The target is the LPS-assembly lipoprotein LptE from Luteimonas, a member of a family that helps deliver lipopolysaccharide to the bacterial outer membrane.

Target sequence: MPGRVPLARPRALGQTSPMKRLPTAFVAACLLLLSACGFQLRDALVLPTGLEEVRVTATDPYSPLAQSLERALVQAGADVVGADDRRRVASLNVLSERWADRPLSIDQFARAQEFTMQYAVVFSLTDANGDVLVPQQVVEMGRDYIAPPQDATGTATERELLTREMQREMTASILRRIDAASRDVRSP

The site lay mostly on strands, taking in Leu95 to Arg98, Ala100, Arg102, Gln118 to Val122, Val138 and Glu140, with Thr59 and Gln136 in loops. The binder was a 65-residue minibinder that met this surface mainly through its third helix, along with its first helix and N-terminal loop.

Starting design: DSYYYNYMRNSFEQFAEEYGGIDPETEEEFLELFEEYKDADDQEAFDKFFSKFMDIKWRYEEENQ

The predicted pose of the binder on its target:
Amino acid sequence: MPGRVPLARPRALGQTSPMKRLPTAFVAACLLLLSACGFQLRDALVLPTGLEEVRVTATDPYSPLAQSLERALVQAGADVVGADDRRRVASLNVLSERWADRPLSIDQFARAQEFTMQYAVVFSLTDANGDVLVPQQVVEMGRDYIAPPQDATGTATERELLTREMQREMTASILRRIDAASRDVRSP
Amino acid sequence: DSYYYNYMRNSFEQFAEEYGGIDPETEEEFLELFEEYKDADDQEAFDKFFSKFMDIKWRYEEENQ
């Protein structure tokens, strides 16, 4: 057994050249597809002409959603007027807001409750003359969470964080719908 | 009928159509709700109407998803 030459696998290097070209082309194709998806606009909010001045109206003007909408409109470049201001301006109307917290599955394991927190808002947008810019529509969302009975403090903290996240998402969703409507200026 | 009431009724019709029709018991719950709030004309009534509407809708979706 003196010939220990069979471990010469230098020919395998020749095979790697074709395989390198093939995997490289596949990886390049995948990266191109990912880049095409990545050109989506992230958070560029462009308010329509006629929303330079706007009022947010809600049943509770101090609700976290109403305040979040006002802040987001200011950040997008709007002049948000207060409820006591008598100027005729566009109005973002939060017509109704509903939270619900429901069990998803009640198991007889004596623990664990999976819940869904649900959130729905009816809004509309009107211009300074009262004409409809965005007709009434509902935005709704849900998030699941686990509420162990023995950890009431941890559950309360998680629910508070979830509520804040859902309100931010609701704010962003409403503003995206307003932005989409403004881009269709020729179809009101 | 208010614009809000008509909006909610149209939303019910679209919802029922998405399910190819809904069961008679759930349909009756919506119809009773619409009758209860038929003449609603203030914001507090609209908020209650919306809340009850969404509660029925979300319960139905959970049971049929």

All structures and binding effects described here were predicted by a model, and none is an experimental result. Each round was made from the running best and compared with it.

Round 1 changed Tyr7 to Pro in the binder's first helix. The tyrosine had rested against the target's Gln136, Gln137 and Val138 and hydrogen-bonded to the Val138 backbone. Computed binding went up sharply, and this became the running best. Proline kept only the Gln136 contact, but the binder's Met8 now reached Val138 and its Phe46 met Leu95. Removing the bulky ring may have let these hydrophobic groups settle together.

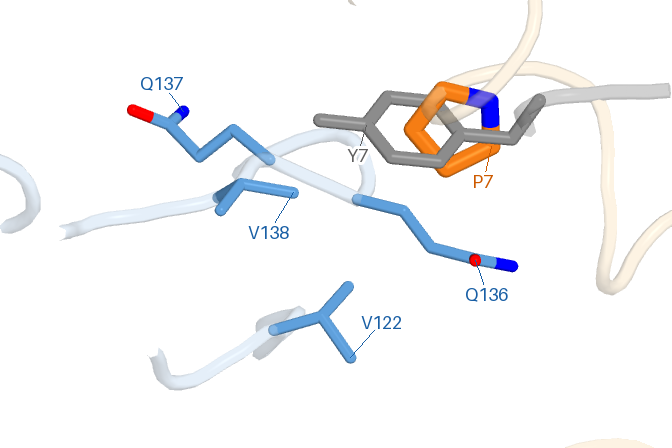
Tyr7 to Pro near the target's Gln136, Gln137 and Val138, with the old side chain gray, the new one orange and target residues blue. The close-ups each come from a single predicted structure, whose polar contacts are dashed; the description keeps to bonds found in a majority of the models.

Round 2 combined Tyr3 to Phe, Phe50 to Met and Met54 to Ile. Tyr3, in the binder's loop, had grazed the target's Ser124 and Gln136. On the third helix, Phe50 had lain across Ser96 to Arg98, Ala120 to Val122 and Val138, while Met54 touched Arg98 and Ala120. The predicted effect was strongly negative, and the model could not place the binder reliably. Flexible methionine may be a poor stand-in for a flat ring, though the other substitutions could have contributed.

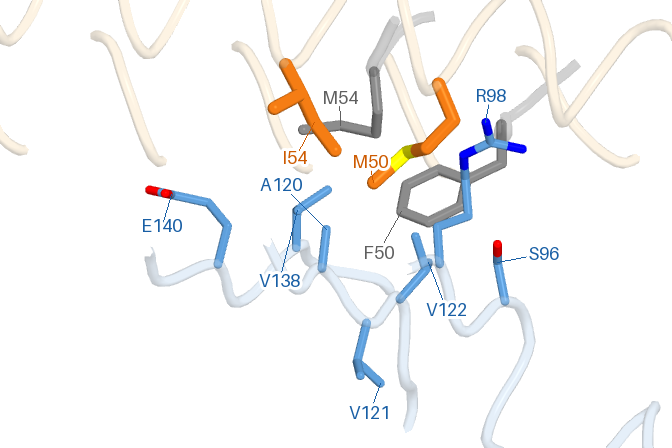
Phe50 to Met and Met54 to Ile, with target residues including Arg98, Ala120, Val122 and Val138.

Round 3 tested Phe50 to Ile alone, at the same broad contact in the middle of the target's strands. By the model, this variant was far less likely to bind, and its position on the target was uncertain. Hydrophobicity was evidently not enough. A short, branched side chain probably cannot cover the surface that the phenyl ring did.

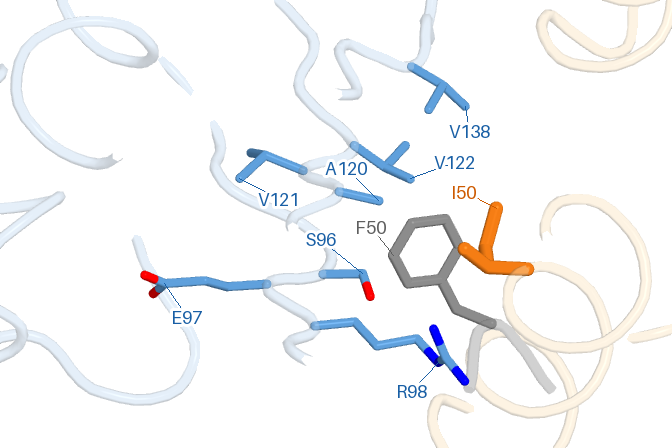
Phe50 to Ile beside the target's Ser96 to Arg98, Ala120 to Val122 and Val138.

In round 4 the substitution was Trp58 to Asp, farther along the third helix. The indole had lain against the target's Arg98, Ala100 and Gln118 to Ala120 and hydrogen-bonded to Glu140. The change was expected to reduce affinity greatly, and no dependable complex emerged. Aspartate offers neither the wide face nor the hydrogen-bond donor, and it would probably put negative charge near Glu140.

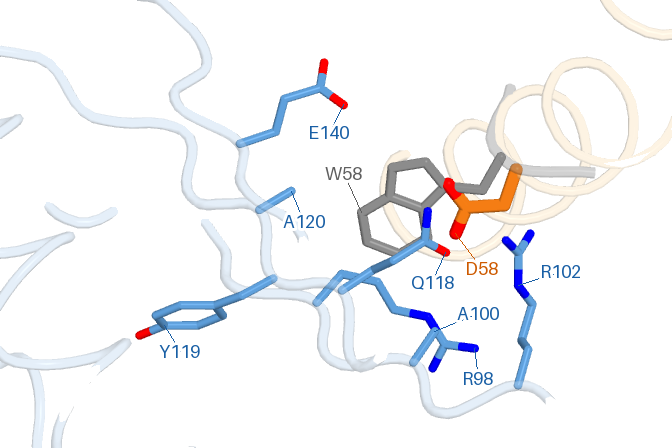
Trp58 to Asp, overlaid on the earlier pose, with the target's Arg98, Ala100, Gln118 to Ala120 and Glu140.

Round 5 made three substitutions in the third helix: Phe46 to Met, Asp47 to Ser and Ser51 to Gly. Phe46 had covered the target's Leu95, Ser96 and Val122, Asp47 had hydrogen-bonded to Ser96, and Ser51 had touched Arg98. Computed binding fell steeply.

The binder shifted, leaving Met46 only brushing Leu95. Ser47 hydrogen-bonded to Thr59 and the Leu95 backbone, the Gly51 backbone to Arg98, and the binder's Asn10 and Ser11 to Gln136. Meanwhile Met8 lost Val138, Phe50 lost Glu97, and Gln43 lost its bond to the Leu95 backbone. The new polar contacts apparently did not make up for the lost packing, though no single substitution could be blamed.

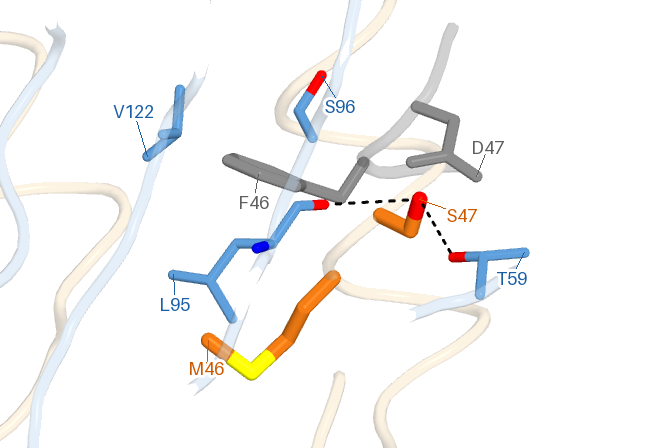
Asp47 to Ser and Phe46 to Met near the target's Thr59, Leu95, Ser96 and Val122.

Round 6 changed Phe50 to Asn, replacing the ring that covered the target's Ala120, Val122 and Val138. The result was expected to be a much weaker binder, with no trustworthy docking. A small amide would probably leave that nonpolar patch poorly covered while being costly to bury.

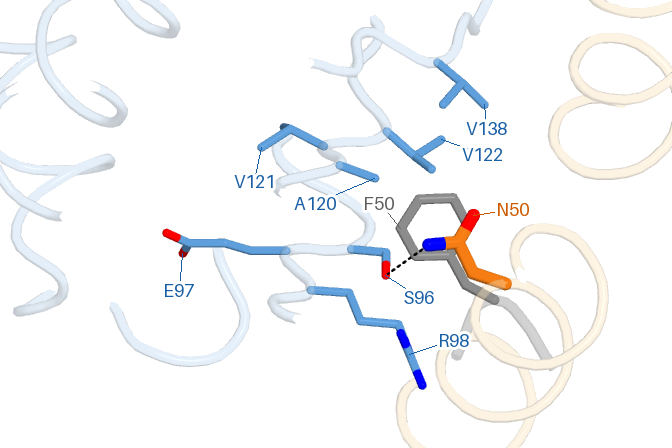
Phe50 to Asn among target residues including Ser96, Ala120, Val122 and Val138.

Round 7 brought together Phe50 to Trp, Lys57 to Asp and Glu62 to Arg. Phe50 had held the central patch, while on the same helix Lys57 and Glu62 had formed salt bridges with the target's Glu140 and Arg102, respectively. The predicted effect was heavily negative, and the binding mode was unresolved. Both reversals would set like charges together, and tryptophan may have been too large, but these explanations could not be separated.

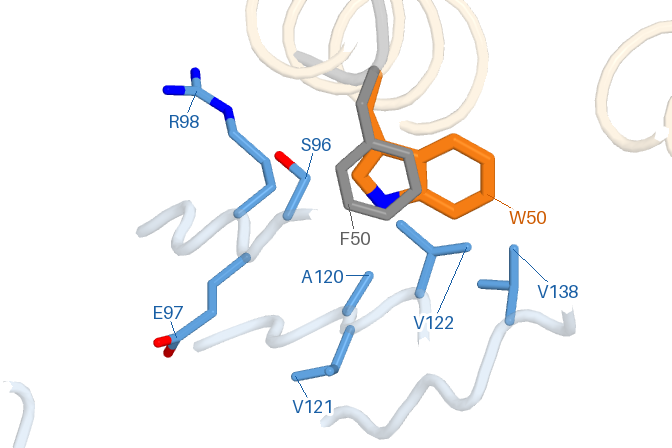
Phe50 to Trp, superimposed on the earlier pose, with the target's Ser96 to Arg98, Ala120 to Val122 and Val138.

Round 8 tried Phe50 to Ser, again at the ring spanning the target's strands from Ser96 to Val138. Computed binding went far down, and the model found no convincing placement. Serine would leave most of the ring's space empty. Together with isoleucine and asparagine, it suggested that the position needed breadth as well as nonpolar character.

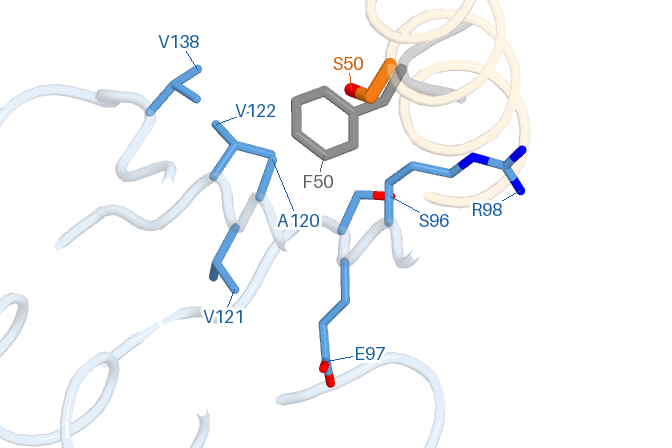
Phe50 to Ser, set onto the earlier pose, with target residues including Arg98, Ala120, Val122 and Val138.

Round 9 combined Ser11 to Gln, Phe46 to Asp and Phe50 to Lys. Ser11, in the first helix, had only skimmed the target's Val138, whereas the two phenylalanines had covered the surface around Leu95, Val122 and Val138. The model rated this design much less likely to bind and gave it no reliable orientation. Burying charges where two aromatic rings had been was the likeliest problem.

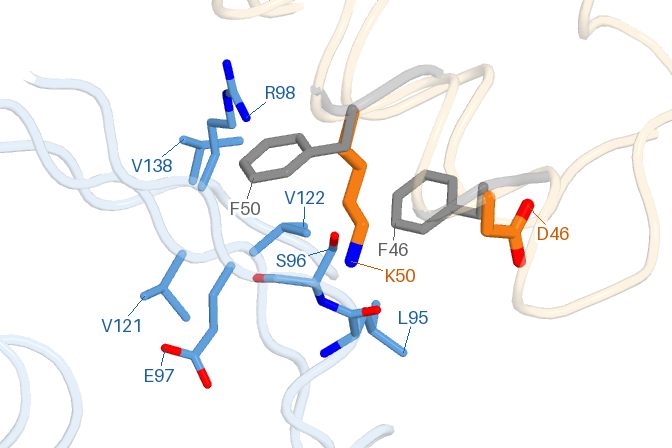
Phe50 to Lys and Phe46 to Asp, overlaid on the earlier pose, near the target's Leu95, Ser96, Val122 and Val138.

In round 10 the substitutions were Asn10 to Lys, Ser51 to Gly and Glu62 to Gly. Asn10 had made no consistent target contact, Ser51 had leaned on the target's Arg98, and Glu62 had paired with Arg102. The set was expected to enhance affinity and became the running best.

Lys10 and Gly62 had no lasting hold on the target, Gly51 only grazed Arg98, and the backbone of the binder's Tyr4 gained a hydrogen bond to Gln136. These contacts did not clearly explain the gain. The Arg102 salt bridge was dispensable in this combination, however, and Gly51 alone now seemed an unlikely cause of the loss in round 5.

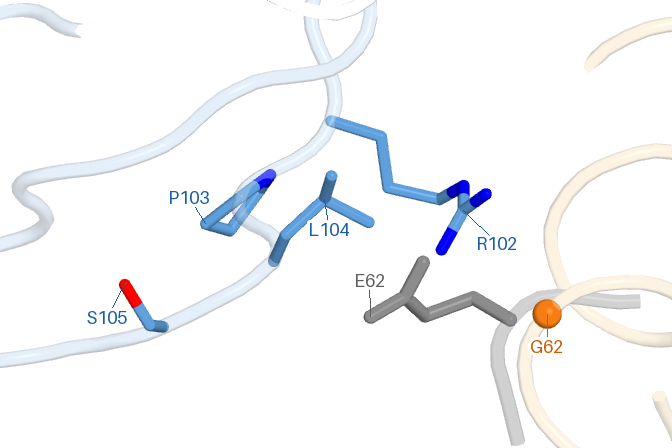
Glu62 to Gly beside the target's Arg102, Pro103, Leu104 and Ser105.

Round 11 changed Tyr4 to Arg, Ser11 to Val and Arg59 to Lys. Tyr4 had bonded to the target's Gln136 through its backbone, Ser11 had lightly touched Val138, and Arg59 had no persistent partner on the target. The predicted effect was positive, so all three were carried forward in the running best. Arg4 kept the backbone bond, Val11 still only skimmed Val138, and Lys59 stayed unengaged. With the contacts essentially unchanged, the source of the gain was unclear.

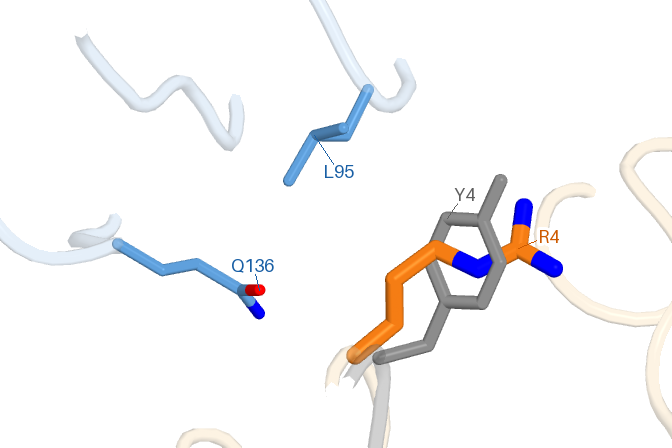
Tyr4 to Arg near the target's Leu95 and Gln136.

Round 12 introduced Pro7 to Gly, Phe46 to Trp and Phe50 to Pro. Pro7 had sat against the target's Gln136, Phe46 against Leu95, Ser96 and Val122, and Phe50 on the central patch. A far weaker binder was predicted, without a credible bound structure. Proline at 50 would remove the aromatic contact and could kink the helix, so little could be concluded about Gly7 or Trp46.

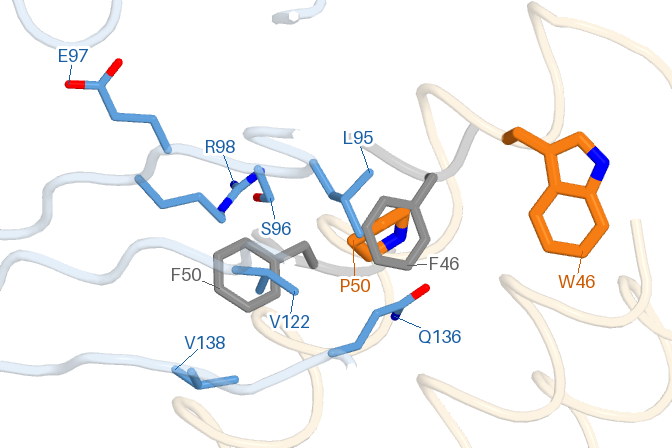
Phe50 to Pro and Phe46 to Trp, with target residues including Leu95, Ser96, Val122 and Val138.

Round 13 consisted of Tyr3 to Asn, Asp55 to Ile and Lys57 to Ile. Tyr3 had just reached the target's Gln136, while Asp55 and Lys57 on the third helix had formed salt bridges with Arg98 and Glu140. Computed binding dropped a long way, and the binder could not be positioned with confidence. Both phenylalanines and Trp58 remained, suggesting that the aromatic residues were not sufficient. Isoleucine cannot pair with either target charge, although Asn3 may also have mattered.

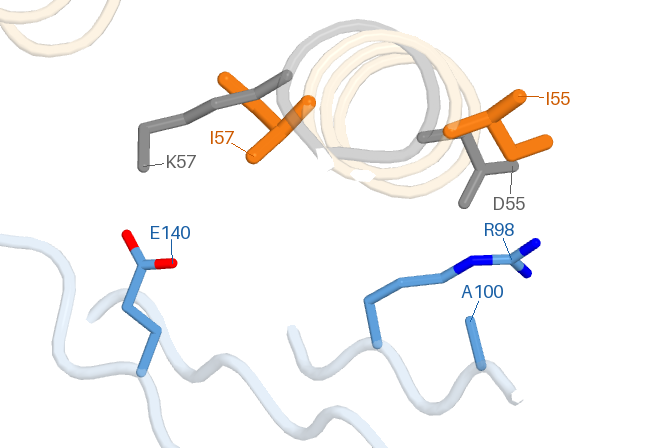
Asp55 to Ile and Lys57 to Ile, superimposed on the earlier pose, with the target's Arg98, Ala100 and Glu140.

Round 14 changed only Gly51 to Gln, where the glycine had made glancing contact with the target's Arg98. This was expected to reduce affinity, though less severely than the earlier losses. Glutamine pressed more fully against Arg98, so added contact did not mean better predicted binding. The longer side chain may have crowded an arginine that also engaged the binder's Phe50, Asp55 and Trp58.

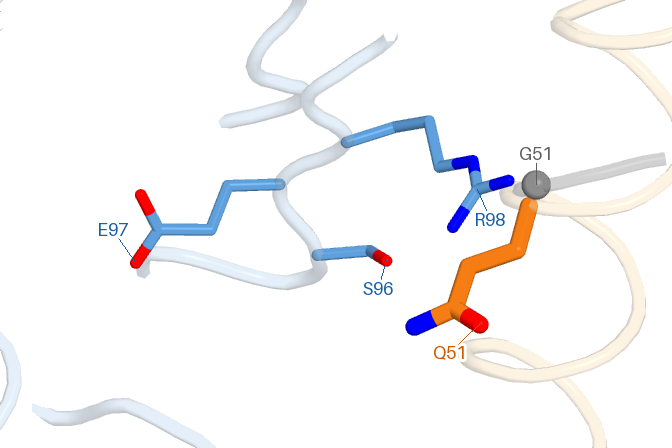
Gly51 to Gln beside the target's Ser96, Glu97 and Arg98.

Round 15 combined Met8 to Ile, Phe50 to Trp and Gly51 to Asp. Met8 had rested on the target's Val138, Phe50 on the central patch, and Gly51 at the fringe of Arg98. Binding became far less likely by the model, which settled on no reliable arrangement. A larger ring and an added side chain next to it may have overfilled the space, but tryptophan was again not tested alone.

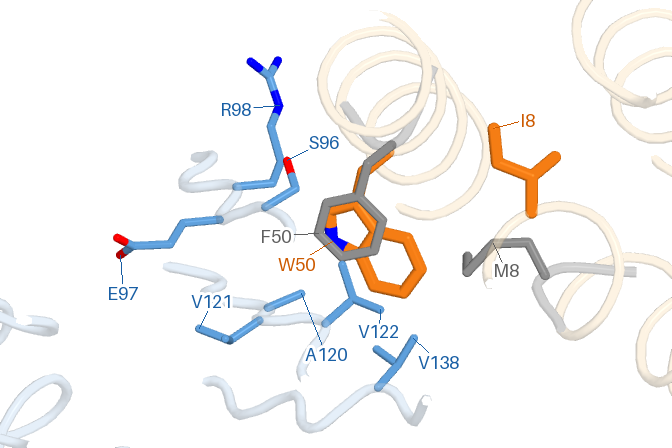
Phe50 to Trp and Met8 to Ile, set onto the earlier pose, with target residues including Arg98, Ala120, Val122 and Val138.

Round 16 made Arg4 to Gln, Pro7 to His and Met8 to Ile. Arg4 had bonded to the target's Gln136 through its backbone, Pro7 had touched that same residue, and Met8 had contacted Val138. Computed binding was about unchanged, and the running best stayed.

Gln4 kept the backbone bond and lay against Leu95 and Gln136. His7 hydrogen-bonded to Gln136, including its backbone, and touched Gln137, while Ile8 only brushed Gln136 and Val138. The binder's Lys59 reached Arg102, but Phe50 lost Glu97 and Val121. Gains at the edge may have offset losses at the center. Ile8 was tolerated here, pointing toward positions 50 and 51 as the trouble in round 15.

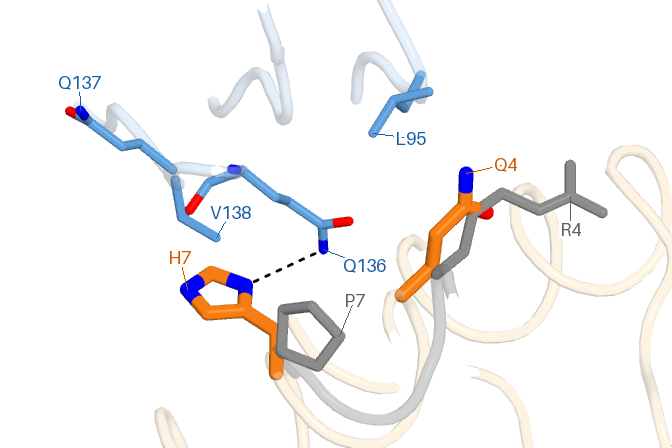
Pro7 to His and Arg4 to Gln near the target's Leu95, Gln136, Gln137 and Val138.

The best design overall came from round 11. It carried Tyr4 to Arg, Tyr7 to Pro, Asn10 to Lys, Ser11 to Val, Ser51 to Gly, Arg59 to Lys and Glu62 to Gly. It was expected to be a much stronger binder than the starting design, and its interface was modelled with confidence.

Final design: DSYRYNPMRKVFEQFAEEYGGIDPETEEEFLELFEEYKDADDQEAFDKFFGKFMDIKWKYEGENQ

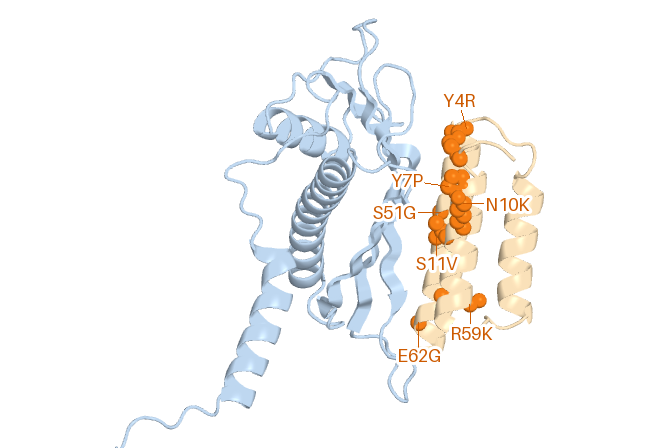
The whole final complex, with the target pale blue, the binder pale orange and side chains that differ from the start as orange spheres.

For this target, the predictions favored a helix laying aromatic side chains across the strands. The clearest preferences were phenylalanine at binder position 50, over the target's Ala120, Val122 and Val138, and tryptophan at 58, against Arg98 and Ala100 and bonded to Glu140. Smaller or polar replacements tested alone at these positions were strongly disfavored. Phe46 over Leu95 and Val122, Met54 on Ala120, and Asp47 bonded to Thr59 and Ser96 also looked worth keeping, though they were only changed in combinations.

Around that core, the predictions favored an acid at binder position 55 facing the target's Arg98 and a base at 57 facing Glu140, again on evidence from combined substitutions. They preferred glycine to glutamine at 51 and proline to tyrosine at 7, while the edge near Gln136 accepted some variety and the salt bridge to Arg102 appeared optional. The things to avoid were charges on the nonpolar patch, crowding beside Arg98, and trading central packing for peripheral hydrogen bonds.